Antibody Fv variants against angiotensin-converting enzyme 2

The starting design is an antibody Fv that sits across a largely helical face of its target, a sequence from Epidendroideae annotated as angiotensin-converting enzyme 2, possibly a single domain. All structures and outcomes here are computed, and none is measured.

Target sequence: MSESPASYIRMVQHLIEKCLLHRMNKEECIDALNKHANIKPVITSTVWGELEKENGEFFEAYERERQNQTTEAKAAEKVIEEPARNED

Starting design: VH: QVQLVQSGAEVKKPGASVKVSCKASGYTFTLAYLHWVRQAPGQGLEWMGYIDPLNGDTKYAQNFQDRVTMTRDTSISTAYMELSRLRSDDTAVYYCARQTPLPFIRNFNYWGQGTTVTVSS VL: DIVMSQSPSSLSASVGDRVTITCKSSQSILYEPLGKNALAWYQQKPGKSPKLLIYWANVLRSGVPDRFSGSGSGTDFTLTISSLQPEDFATYYCQQGYSPITFGQGTKLEIK

Predicted complex (target, then binder):
């Protein structure tokens, strides 16, 4: 069974959505998809950019919440020295 | 700029069918699900179902399941909703609405202008 | 199906008033993977299509005046207009994002 270019892009979109559920930023998502799905970084970056254009308010809120949680997690790490690691 | 432009008003007799079009522009058509929502005069909003423009997959609200067909033509970025066996209580404004492209966000960030369908004897 | 109940069905208020519209779901609409409630608020003026104001219960869409805010969790949600303006005359709908999608019956806001 061959996949069309549109089907491939939909697969990358779905994988990015899973990365978002794990609170990943763009760079983390690019790395995860390259490592775990053999998707070239340029493809992930391009699809991420398309999603950002279509979902500006969501991505602005998402990044603010990520930065607040990351800042709080880093502060807790300084006090507790607890590594921040997401389970796959 | 995202825009959804629907076909014009329709007047139909009971028992007929109507097919409403929704032409999308300003975004990648296959990126987001398109939903159909109707509103009878003086009434609230009623979800009818959606189509995934990528593959044509649909899900219909239970009370429309046997009368509605949703299709799309990706070459012209257009979705269609056809309602058959029309009754007078199908008189409503019919909207297409774009789901925010991320599937876990279930809201409608852009709406068509609406298509008035009047079903009268 | 998740039933969305709005109250009041209608209300009249004066310019400058604080207005609160409530929406209650028949079951939790928390989307646990994100810890966010799948609730949206729409404004609809006569003869116009609905306009998204708020999603995820409390995220204000860009371009919507900051006198609008949303709050609540689980099953109980509110839309608040902190200082009512004449252009806020409209009907307001809540909507839950699970399948099948359902809307509240609407709250008609009339300006005195």
């Amino acid at each position: 069974m061959s996949e069309s270019p549109a089907s491939y892009i939909r697969m990358v979109q779905h994988l990015i959505e899973k990365c978002l559920l794990h609170r990943m930023n763009k760079e983390e998502c690019i790395d995860a998809l390259n490592k775990h799905a053999n998707i070239k970084p340029v493809i992930t970056s391009t699809v991420w950019g398309e999603l950002e254009k279509e979902n500006g308010e969501f991505f602005e809120a998402y990044e603010r919440e990520r930065q607040n949680q990351t800042t709080e997690a880093k502060a807790a790490e300084k006090v507790i020295e607890e590594p921040a690691r997401n389970e796959d | 700029q995202v825009q959804l432009v629907q076909s014009g008003a329709e007047v139909k007799k009971p028992g007929a069918s109507v097919k409403v079009s929704c032409k999308a522009s300003g975004y990648t058509f296959t990126l987001a699900y398109l939903h159909w929502v109707r509103q009878a005069p003086g009434q609230g909003l009623e979800w009818m179902g959606y189509i995934d423009p990528l593959n044509g997959d649909t899900k219909y609200a239970q009370n429309f399941q046997d009368r509605v067909t949703m299709t799309r033509d990706t070459s012209i970025s257009t979705a269609y909703m056809e309602l058959s066996r029309l009754r007078s209580d199908d008189t409503a404004v019919y909207y297409c609405a774009r789901q925010t492209p991320l599937p876990f966000i279930r809201n409608f960030n852009y709406w068509g202008q609406g298509t008035t369908v009047t079903v009268s004897s | 199906d998740i039933v969305m109940s709005q109250s009041p069905s209608s209300l009249s208020a004066s310019v400058g008033d604080r207005v609160t519209i409530t929406c209650k779901s028949s079951q939790s609409i928390l989307y646990e993977p994100l810890g966010k409630n799948a609730l949206a608020w729409y404004q609809q003026k006569p003869g116009k299509s609905p306009k998204l104001l708020i999603y995820w219960a409390n995220v204000l869409r860009s371009g919507v005046p900051d006198r609008f805010s949303g709050s609540g969790s689980g099953t109980d949600f509110t839309l608040t207009i902190s200082s009512l303006q004449p252009e806020d005359f409209a009907t307001y709908y809540c909507q839950q994002g699970y399948s099948p999608i359902t809307f509240g019956q609407g709250t008609k806001l009339e300006i005195k």

Numbering is sequential along each chain. Antibody residues are marked VH or VL, and unmarked residues belong to the target.

At the centre, VH L102, VH F104 and VH I105 of CDR-H3 gather around F58, joined by VL Y55. VL L34 rests against L21. Salt bridges link VH D52 to R10, VH R98 to E54 and VL K36 to E65. This Fv is the first working design, and each step is compared with the working design of that moment.

Step 1. What happens when VH A32Y puts an aromatic ring into CDR-H1? Prediction: the variant ranks better. Alanine has no steady contact with the target, and tyrosine only grazes E54. New packing appears elsewhere, with VH L31 against A6, VH P101 against L51 and VL Y31 against L21, while VH L102 leaves L20. The ring may therefore help by settling the surrounding loops. The mutation joins the working design.

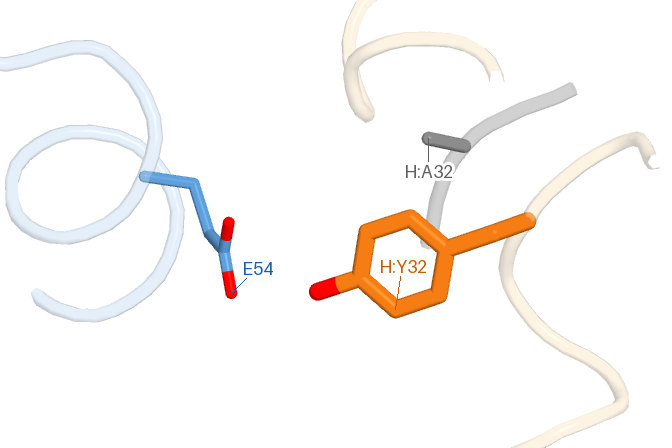
VH A32Y is shown near E54, with the old side chain gray, the new one orange and the target residue blue. Only one of the repeated predictions is pictured each time, with dashes for its possible hydrogen bonds; the text follows the consensus of the predictions, so the two can differ.

Step 2. How does the design respond to a shorter, neutral side chain in CDR-L1, through VL K36N? Prediction: it ranks far worse. Lysine forms a salt bridge with E65, for which asparagine lacks the charge. The variant cannot be placed reliably on the target, so its contacts are unknown, but losing that pair is a plausible cause. Lysine stays.

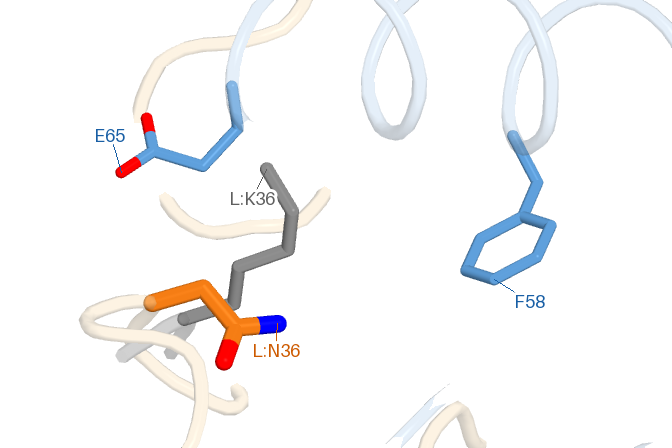
VL K36N is shown with target residues F58 and E65.

Step 3. What about VH D52W, which exchanges a small acid in CDR-H2 for a large ring? Prediction: tryptophan ranks far worse. Aspartate pairs with the positive charge of R10, whereas the variant yields no trustworthy binding arrangement. The missing charge, the added bulk or both could be responsible. The working design keeps aspartate.

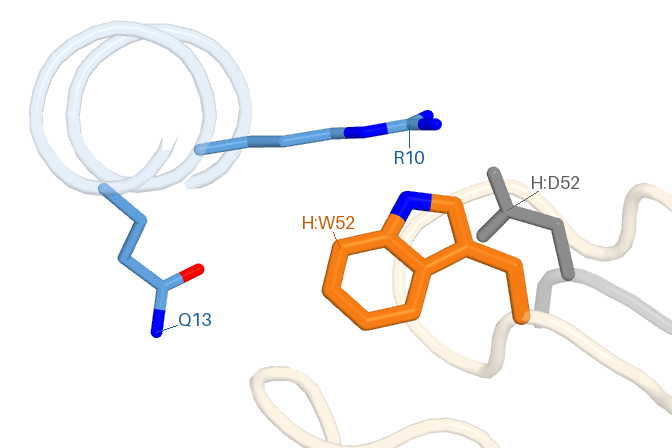
VH D52W appears beside target residues R10 and Q13.

Step 4. Does it matter if VL R61Y replaces an arginine in CDR-L2 with tyrosine? Prediction: this mutation ranks worse. Both side chains only brush E57, so the contacts do not explain the drop. Arginine is retained.

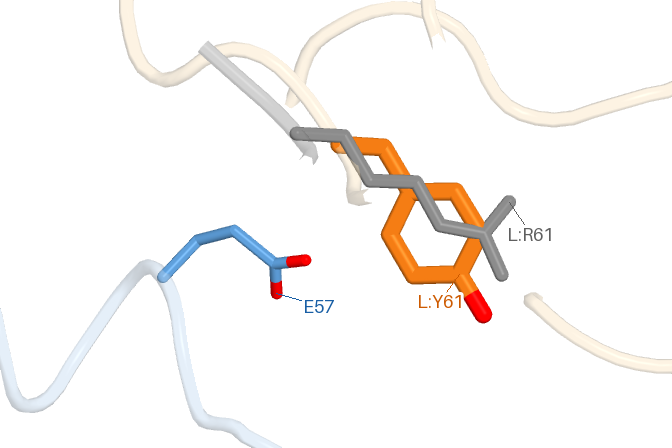
VL R61Y is drawn with target residue E57.

Step 5. What follows when VH P103R trades a rigid proline in CDR-H3 for a flexible, charged residue? Prediction: the design ranks far better. Proline simply lies against E17. Arginine keeps that contact, adds a salt bridge and a backbone hydrogen bond to E17, and both touches and hydrogen-bonds to H14. VH L31 also comes against R10. Proline has no backbone NH to donate, so the gain could come from the main chain as well as the side chain. The mutation is carried forward.

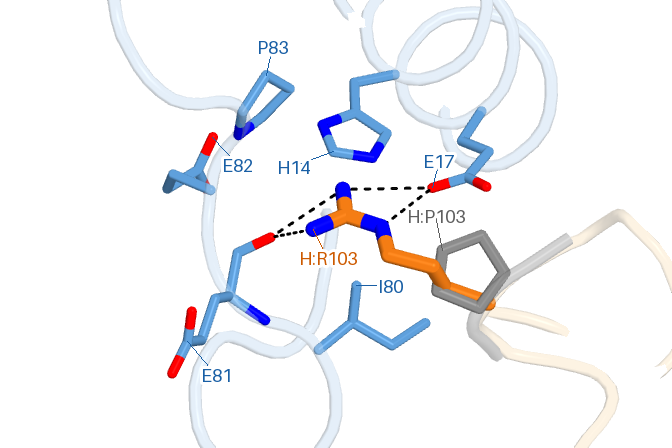
VH P103R is shown with the old binder laid onto the new pose, among target residues H14, E17 and I80 to P83.

Step 6. Where does VL L60D, an acid in place of a CDR-L2 leucine, leave the design? Prediction: it ranks about the same. Either residue makes only glancing contact with E57, and although VL S62 loses a hydrogen bond to E57, little seems to depend on it. The position is probably too peripheral for its charge to count. Leucine remains.

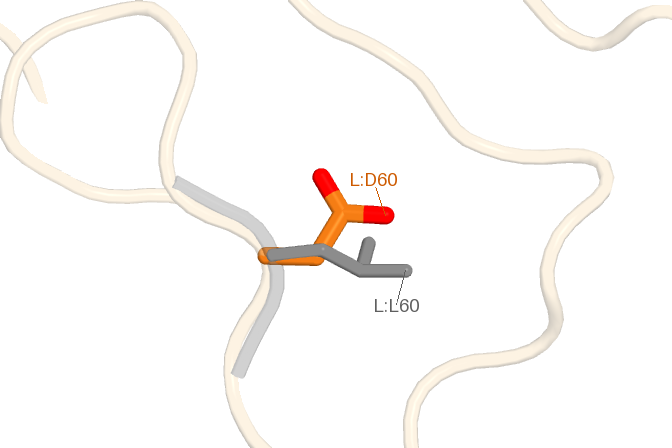
VL L60D is shown with no target residue close enough to be drawn.

Step 7. What does trimming a CDR-H3 side chain to a methyl group do, as in VH L102A? Prediction: the trimmed variant ranks far worse. Leucine nestles among E17, L20, L51, F58 and F59, while alanine scarcely reaches E17. VH L31 also loses its contact with R10. The likely cost is an unfilled, mostly hydrophobic pocket between the target's helices. Leucine is kept.

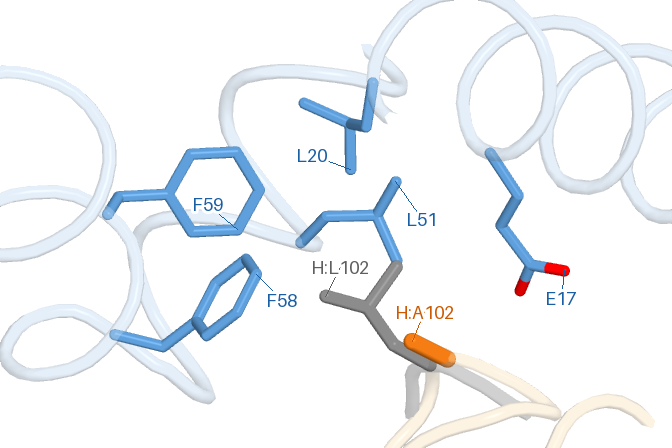
VH L102A is drawn among target residues E17, L20, L51, F58 and F59.

Step 8. How does VL S62H fare, with an imidazole ring replacing a hydroxyl in CDR-L2? Prediction: the two rank about level. Serine hydrogen-bonds to E57 through both side chain and backbone. Histidine preserves only the backbone bond, and VH L31 slips away from R10. As in step 6, the side-chain bond looks dispensable. The working design is unchanged.

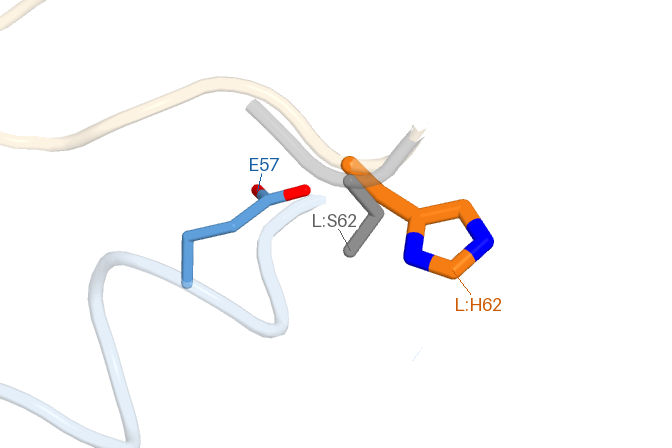
VL S62H appears next to target residue E57.

Step 9. And if a CDR-L1 leucine becomes an acid, through VL L34D? Prediction: the result ranks far worse. Leucine lies against both L21 and F58, but aspartate holds only L21, and the Fv shifts on the target. VH L31 loses A6, I9 and R10, while VH P101 meets N55 and VH R106 forms a salt bridge with D88. A charge is costly to bury beside hydrophobic residues, which may explain a disturbance that reaches VH. Leucine stays in place.

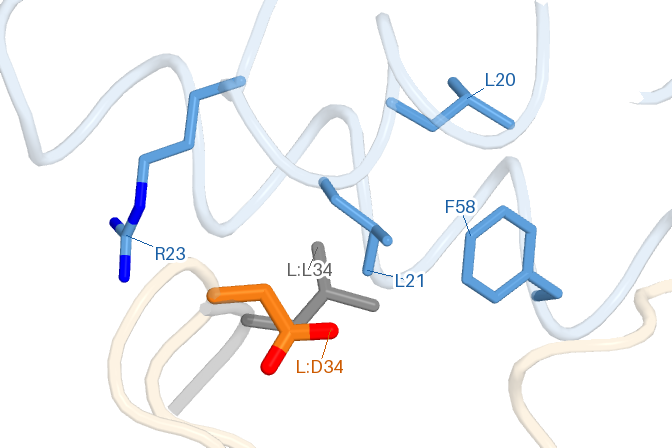
VL L34D is shown with target residues L20, L21, R23 and F58.

Step 10. What difference does one more carbon make in CDR-L2, with VL V59L? Prediction: leucine ranks better. In the working design valine contacts E57, and the longer leucine reaches F58 as well. Elsewhere VH T100 gains packing against N55, and VL S62 gives up a hydrogen bond to E57. Fuller cover of the F58 ring is a reasonable explanation. The working design takes up this mutation.

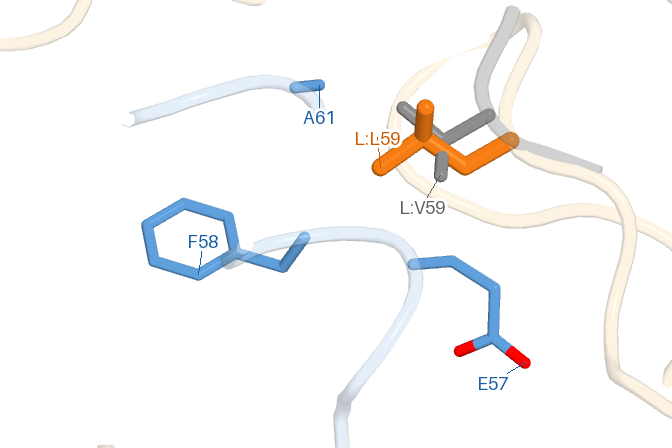
VL V59L is drawn with target residues E57, F58 and A61.

Step 11. Does the branching of that side chain matter, if VL L59I substitutes its isomer? Prediction: the ranking is essentially unchanged. Isoleucine keeps E57 and F58 and adds A61. VL S62 regains its hydrogen bond to E57, while the backbone of VL P33 loses one to R23. Both isomers reach F58, which fits the idea that reach counts for more than exact shape. Leucine is retained.

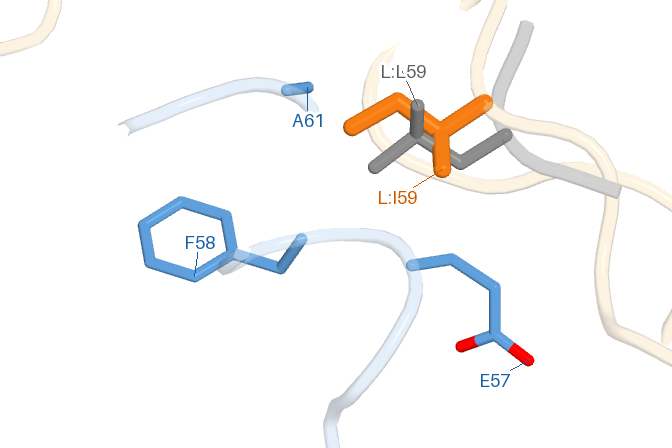
VL L59I appears alongside target residues E57, F58 and A61.

Step 12. What does VL R61Y do now that VH R103 and VL L59 are present? Prediction: this time it ranks about the same. Arginine and tyrosine again only skim E57, so the contacts do not say why the outcome differs from step 4. Tyrosine helps in neither background, and arginine stays.

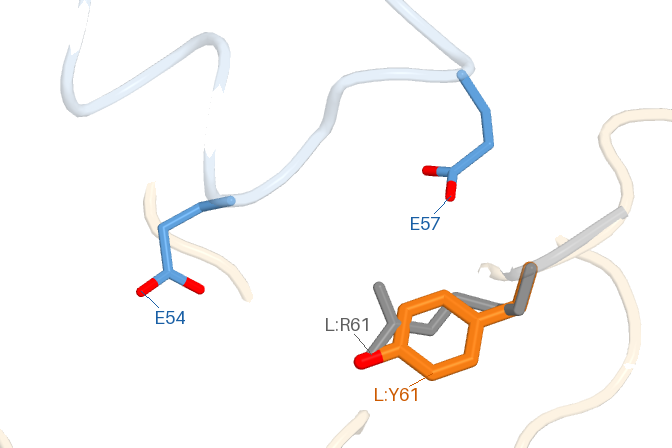
VL R61Y is shown with target residues E54 and E57.

Step 13. What comes of replacing the remaining CDR-H3 proline, through VH P101A? Prediction: alanine ranks roughly even with proline. Proline presses against L51 and E54, whereas alanine has only faint contact with those two, Q13 and E17. Its neighbours may compensate, since VH T100 gains a hydrogen bond to E54 and VH L102 now touches N55. The working design keeps proline.

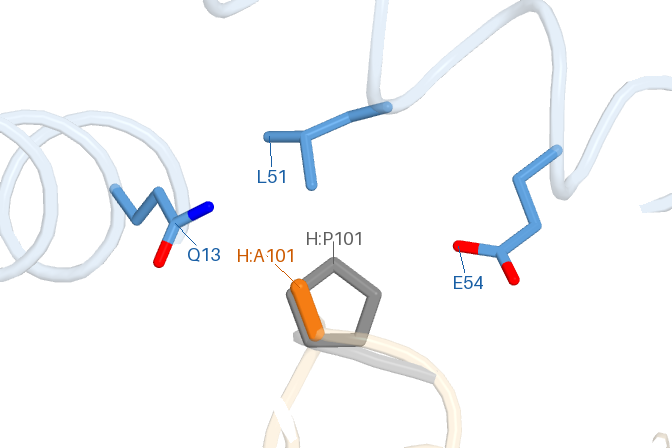
VH P101A is drawn near target residues Q13, L51 and E54.

Step 14. How do two positive residues compare in CDR-H3, under VH R103K? Prediction: they rank about alike. Lysine keeps the packing and the backbone hydrogen bond to E17, but loses the salt bridge and the H14 contacts, and brings its charge near the positive R10. VL P33 gains contact with L21. This suggests that the gain in step 5 rests on what the two residues share, such as a backbone NH and a long side chain, more than on arginine's particular bonds. Arginine remains.

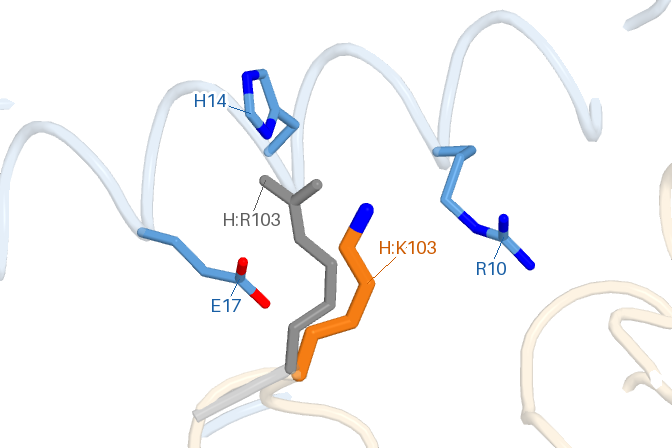
VH R103K appears with target residues R10, H14 and E17.

Step 15. What is the effect of VH Y33Q, which swaps a CDR-H1 ring for an amide? Prediction: the ranking hardly moves. Tyrosine only grazes R10, and glutamine makes no lasting contact, so there seems to be little at the interface to lose. Tyrosine is kept.

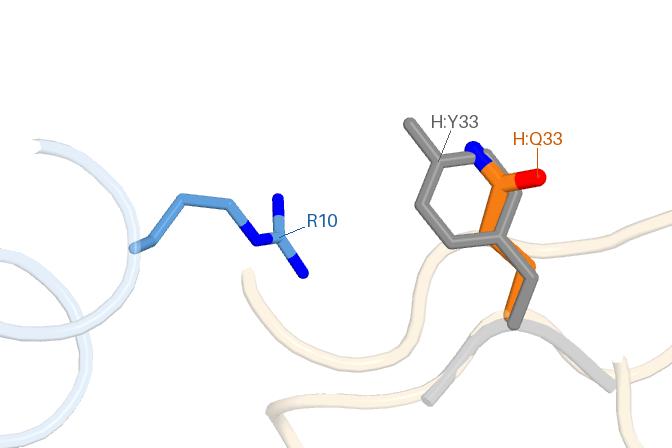
VH Y33Q is shown beside target residue R10.

The best design overall is the working design from step 10, carrying VH A32Y, VH P103R and VL V59L. It ranks far better than the start, and its interface is predicted with confidence. In this model VH Y32 lies against E54 and hydrogen-bonds to it.

Final design: VH: QVQLVQSGAEVKKPGASVKVSCKASGYTFTLYYLHWVRQAPGQGLEWMGYIDPLNGDTKYAQNFQDRVTMTRDTSISTAYMELSRLRSDDTAVYYCARQTPLRFIRNFNYWGQGTTVTVSS VL: DIVMSQSPSSLSASVGDRVTITCKSSQSILYEPLGKNALAWYQQKPGKSPKLLIYWANLLRSGVPDRFSGSGSGTDFTLTISSLQPEDFATYYCQQGYSPITFGQGTKLEIK

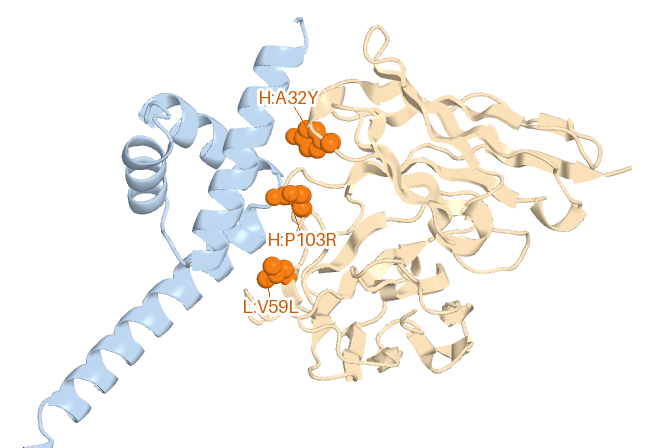
The whole final complex is shown with the target pale blue, the binder pale orange and the side chains that differ from the start as orange spheres.

What, then, does this target want from a binder? The predictions favor hydrophobic cover around F58: leucine at VH 102 to fill the pocket, leucine at VL 34 to span L21 and F58, and leucine or isoleucine at VL 59. Around that core they favor complementary charges, with VH D52 facing R10 and VL K36 facing E65. They also prefer tyrosine to alanine at VH 32, and arginine or lysine to proline at VH 103, where the backbone can bond to E17.

The substitutions tried at VH 33, VH 101, VL 60 and VL 62 make little predicted difference, and tyrosine at VL 61 is neutral at best. For predicted binding, the main things to avoid are shrinking VH L102 to alanine, placing an acid at VL 34, and giving up the charged partners of R10 and E65.